Our target was the phosphate ABC transporter substrate-binding protein of Catenovulum maritimum: MIVNKNNPISSMSKQEIIYIYTGRLMAFSNGEQAQPIDLYDGSQEKATFYKITTGKRLSQINSYWAKLSFTGRLKPPLALETQQAAVEYVVNNANAIAYIDEKYLTDDVKVVFRLDS

We began with this antibody Fv, numbered sequentially along each chain: VH: EVQLQESGPSLVKPSQTLSLTCSVTGDSVSRNAWSWIRKFPGNKLEYMGYIYRAGNTYYHPSLKSRISITRDTSKNQYYLQLNSVTTEDTATYYCARLFKFYWGQGTSVTVSS VL: DIVLTQSPATLSVTPGDSVSLSCRASQSVSVMLHWYQQKSHESPRLLIKYINQLESGIPSRFSGSGSGTDFTLSINSVETEDFGMYFCQQSFSSPYTFGGGTKLEIK

Every structure and outcome here was computed rather than measured.

The first step was VH R53H. The arginine had rested against target L105 and formed a salt bridge with D107. The predicted effect on binding was detrimental. Histidine stayed against L105 and hydrogen-bonded to its backbone, but that probably could not replace the charge pair. The starting design remained the parent, our best so far.

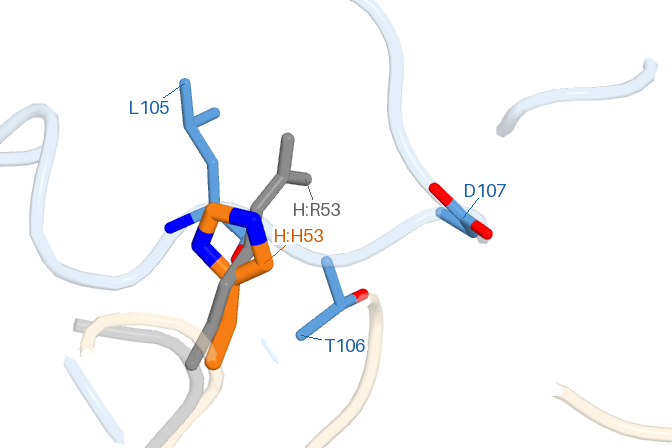
VH R53H, with the old side chain gray, the new one orange, and target L105, T106 and D107 blue. In every panel, a dashed line is a polar contact in that particular model; some don't hold up in repeat predictions, and the text doesn't count them.

Next, VH F99M replaced a ring nestled among target Q84, V87, E88 and T106. It would seem that this swap left predicted affinity lower. Methionine lost T106, suggesting that a flexible chain filled the site less well.

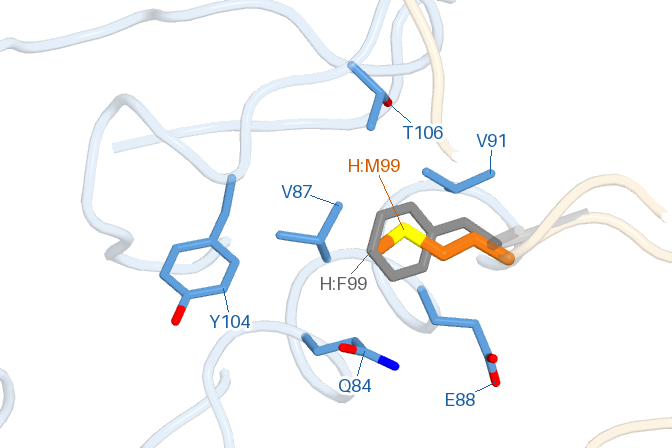
VH F99M among target Q84, V87, E88 and T106.

VH R31G removed another arginine paired with target D107. Scoring placed its predicted binding about level with the parent, which we kept. Glycine preserved the backbone hydrogen bond to D107, so this salt bridge appeared dispensable.

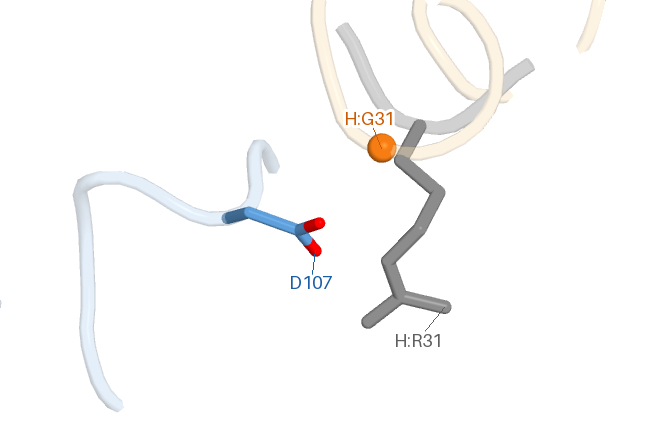
VH R31G beside target D107.

VH A54Y enlarged a residue lying against target K103. In the model, it likely favored complex formation. Tyrosine reached target E102 as well, and VH R53 gained a hydrogen bond to the target's L105 backbone. Either could have helped, and this became the parent.

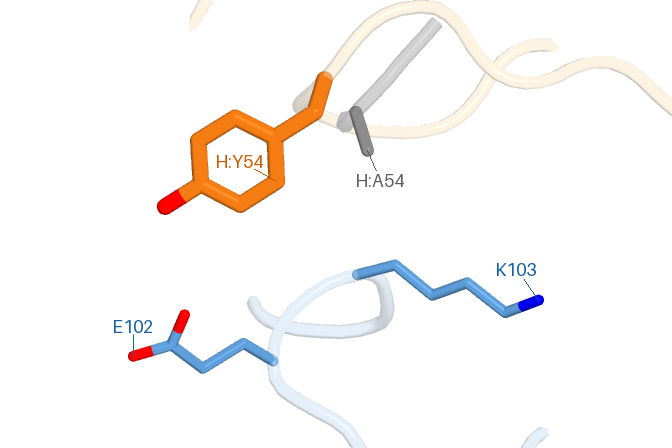
VH A54Y beside target E102 and K103.

Then came VH Y54S + VL F92N + VL S94E. The tyrosine had covered target E102 and K103, the phenylalanine had met Y40, L80 and E81, and the serine had no steady partner. The computed effect on binding was favorable. VH S54 only grazed target K103, but VL N92 hydrogen-bonded to target Y40 and the backbone of E81, and through its own backbone to T82. VL E94 bonded to target Q84. The new polar contacts may explain the gain, though no swap could be credited alone. All three were carried forward.

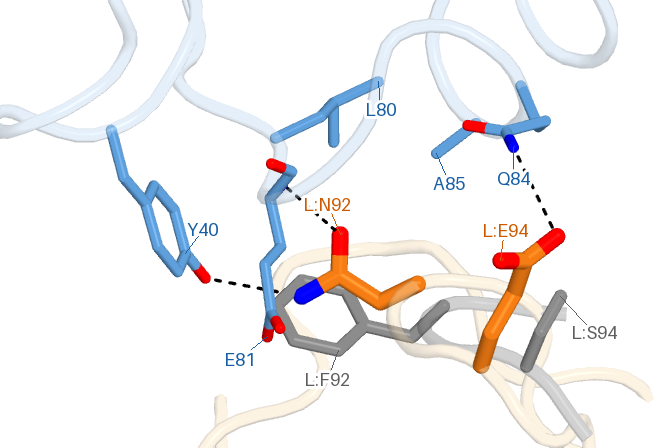
VL F92N + VL S94E near target Y40, L80, E81 and Q84.

VH N32H + VH F99K + VL S30W changed the ring beside target V87, along with residues bonded to the target backbone at D107 and A79. Expected affinity, it seemed, ended up far lower. The model could not place this variant reliably, so there were no new contacts to read. Burying a lysine in the ring's place was one possible cause.

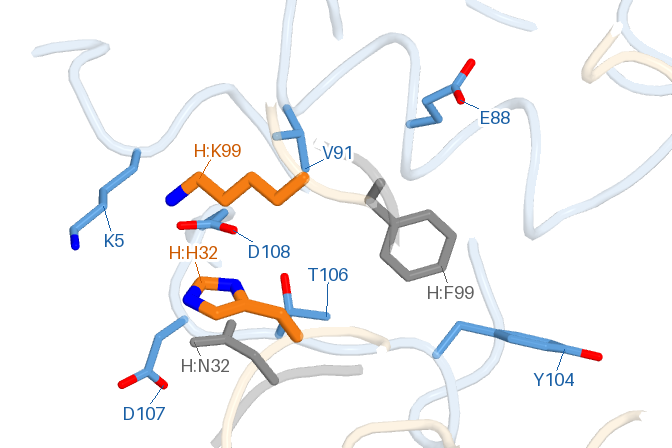
VH F99K + VH N32H, laid onto the parent's pose, near target E88, V91, T106 and D107.

In VH N32L + VH Y52V + VL S91N, the asparagine had bonded to the target's D107 backbone, the tyrosine had engaged Q84 and Y104, and the serine had bonded to E88. Scoring put predicted binding below the parent. VL N91 still bonded to target E88, but leucine merely leaned on D107, and valine only brushed K103. Lost hydrogen bonds and aromatic packing plausibly shared the blame.

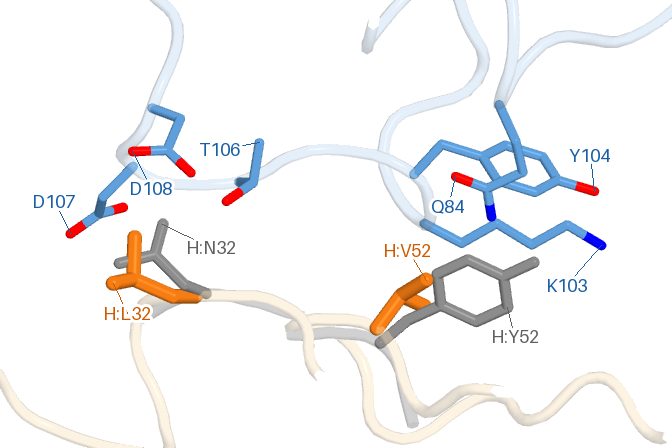
VH N32L + VH Y52V near target Q84, K103, Y104 and D107.

VH F99I took us back to the ring spanning target Q84, V87, E88 and T106. This swap was predicted to disfavor complex formation strongly. Isoleucine packed against just E88 and V91, and hydrogen bonds to target D107 and Q84 disappeared nearby. A short, branched side chain apparently could not stretch across the site.

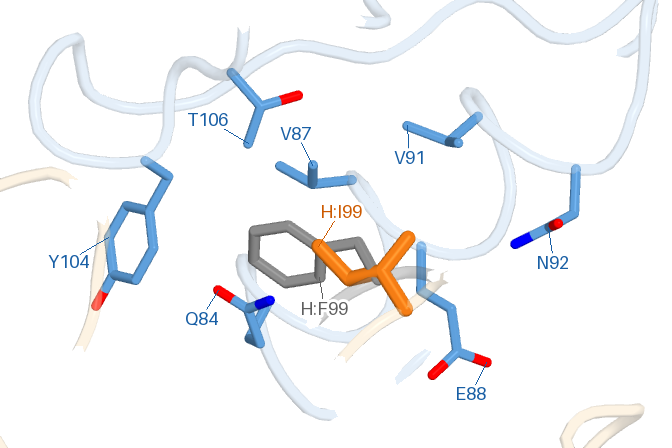
VH F99I among target Q84, V87, E88, V91 and T106.

The next step was VH F101L + VL Y50K + VL E94Y. The phenylalanine had skimmed target E88 and N92, the tyrosine had hydrogen-bonded to both while lying against Y89, and the glutamate had bonded to Q84. The modelled effect on binding was severely detrimental. No trustworthy arrangement of the complex emerged. Losing the well-connected tyrosine was a reasonable suspect, though this step did not isolate it.

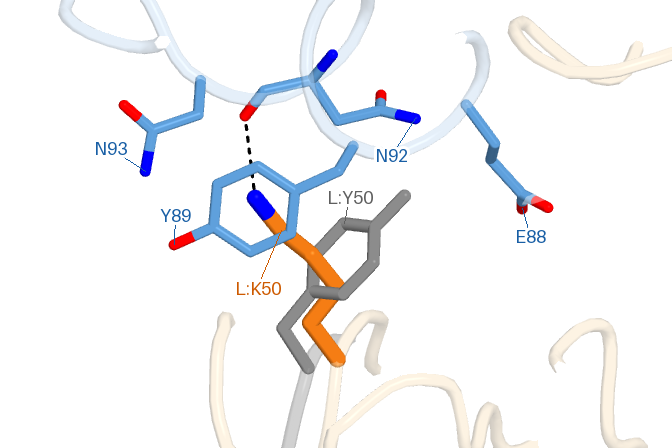
VL Y50K near target E88, Y89, N92 and N93.

VL N92W replaced the asparagine bonded to target Y40, E81 and T82. It would seem that this left predicted affinity much lower. Tryptophan lay against Y40, L80 and E81, as the original phenylalanine had, and those hydrogen bonds vanished. This spot appeared to reward polar pairing over bulk.

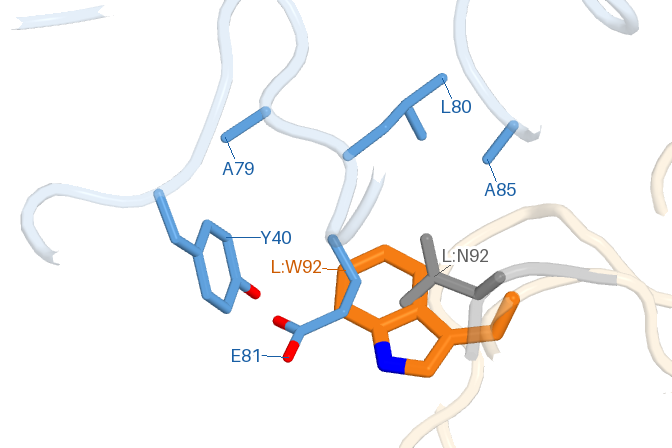
VL N92W beside target Y40, L80 and E81.

VH F101L then came alone, changing the ring at the fringe of target E88 and N92. Its computed binding fell below the parent's. Leucine made no lasting target contact, but so small a loss hardly explained the result. Perhaps the ring supported the loop or the pairing of VH with VL.

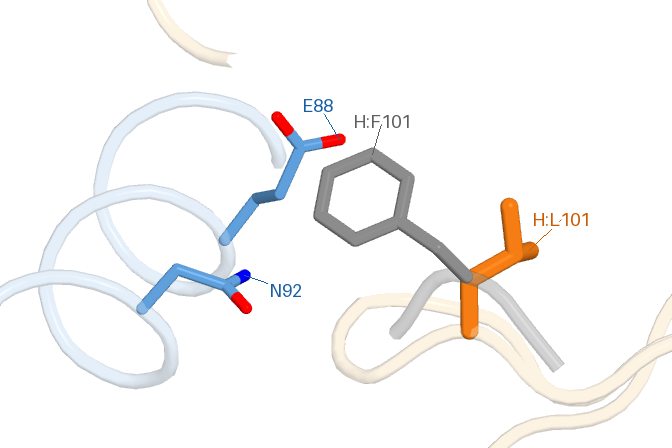
VH F101L near target E88 and N92.

VH Y52F + VH R53K + VL N92I altered, respectively, the partners of target Q84 and Y104, of L105 through D107, and of Y40, E81 and T82. In the model, the combination likely disfavored complex formation. Phenylalanine kept the packing but lost the Q84 hydrogen bond. Lysine kept the salt bridge but left L105 and T106, and isoleucine gave up the bonds to Y40 and E81. Any of these losses could have mattered.

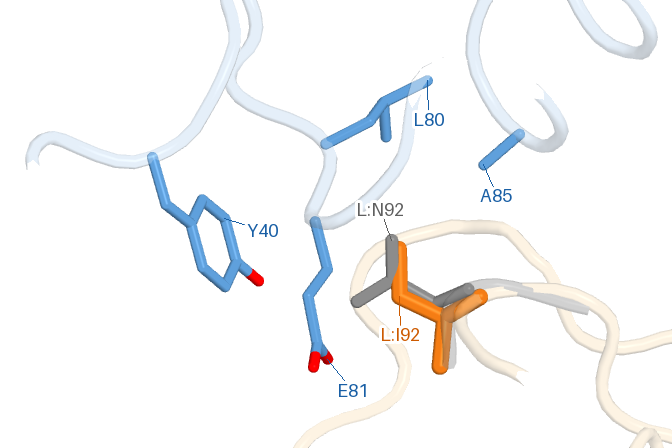
VL N92I beside target Y40, L80 and E81.

VL Y50D replaced the tyrosine that met target E88, Y89 and N92. The expected effect on binding was detrimental. Aspartate bonded to target N92 and N93 and still touched Y89, but it lost E88. A short acidic side chain was presumably a poor partner for that glutamate.

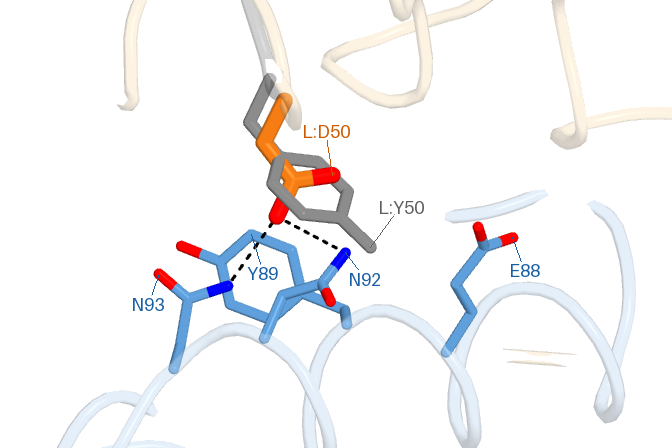
VL Y50D near target E88, Y89, N92 and N93.

VL Y96L changed a tyrosine that scarcely reached target Q84. It would seem that this swap left predicted affinity higher. Leucine settled against Q84, while VH Y52 and VL E94 let go of it. Meanwhile VH S54 and N56 engaged target K103, and VH F99 reached target V91. The smaller residue may have let the Fv sit more snugly, and this became the parent.

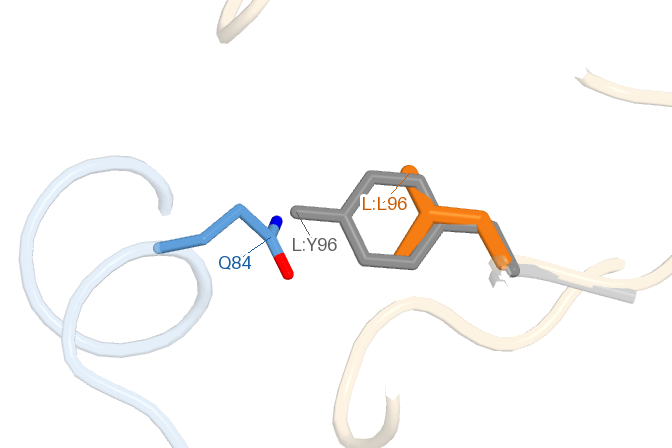
VL Y96L beside target Q84.

VH F101Y added a hydroxyl to the ring that skimmed target E88 and N92. Scoring placed its predicted binding roughly level with the parent, so the swap was not kept. Tyrosine rested on target N92, while VL S30 lost its bond to target A79. Set beside the leucine result, this suggested that the ring itself was what counted.

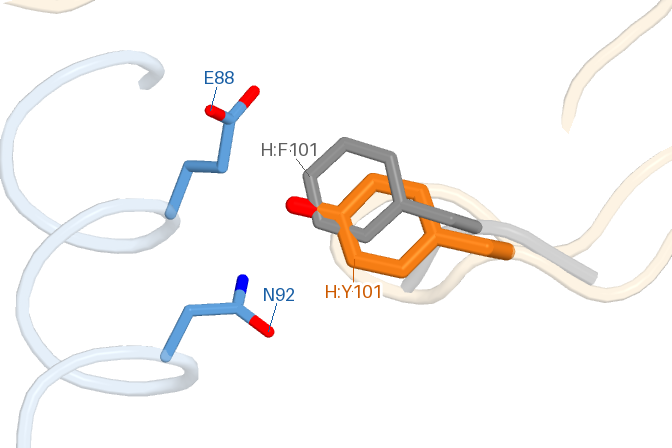
VH F101Y near target E88 and N92.

The best design therefore carried VH A54S + VL F92N + VL S94E + VL Y96L. It had a confidently modelled interface and was predicted to bind far better than the start: VH: EVQLQESGPSLVKPSQTLSLTCSVTGDSVSRNAWSWIRKFPGNKLEYMGYIYRSGNTYYHPSLKSRISITRDTSKNQYYLQLNSVTTEDTATYYCARLFKFYWGQGTSVTVSS VL: DIVLTQSPATLSVTPGDSVSLSCRASQSVSVMLHWYQQKSHESPRLLIKYINQLESGIPSRFSGSGSGTDFTLSINSVETEDFGMYFCQQSNSEPLTFGGGTKLEIK

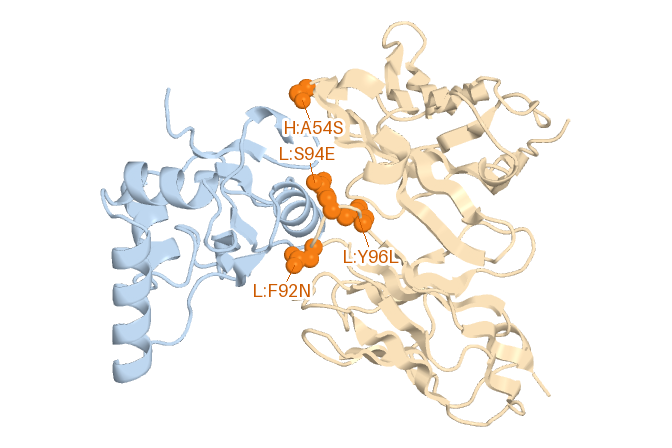
The whole final complex, with the target pale blue, the binder pale orange and the changed side chains as orange spheres.

So what did this target want? Along its helix from Q84 to N92, the predictions favored phenylalanine at VH 99 for broad packing, tyrosine at VL 50 for packing and hydrogen bonds to target E88, and leucine over tyrosine at VL 96. Beside target Y40 and E81, they favored a small hydrogen-bonding asparagine at VL 92. At the target's acidic D107 and D108, they preferred arginine at VH 53 and showed an untested salt bridge from VH R97, while the VH R31 side chain seemed expendable.

They also favored an aromatic ring at VH 101 and, less certainly, tyrosine at VH 52. At VH 54 tyrosine beat alanine, and serine was never tested alone. The choices to avoid, by these predictions, were aliphatic replacements for the rings at VH 99 and 101, a charged residue at VL 50, and hydrophobic bulk at VL 92.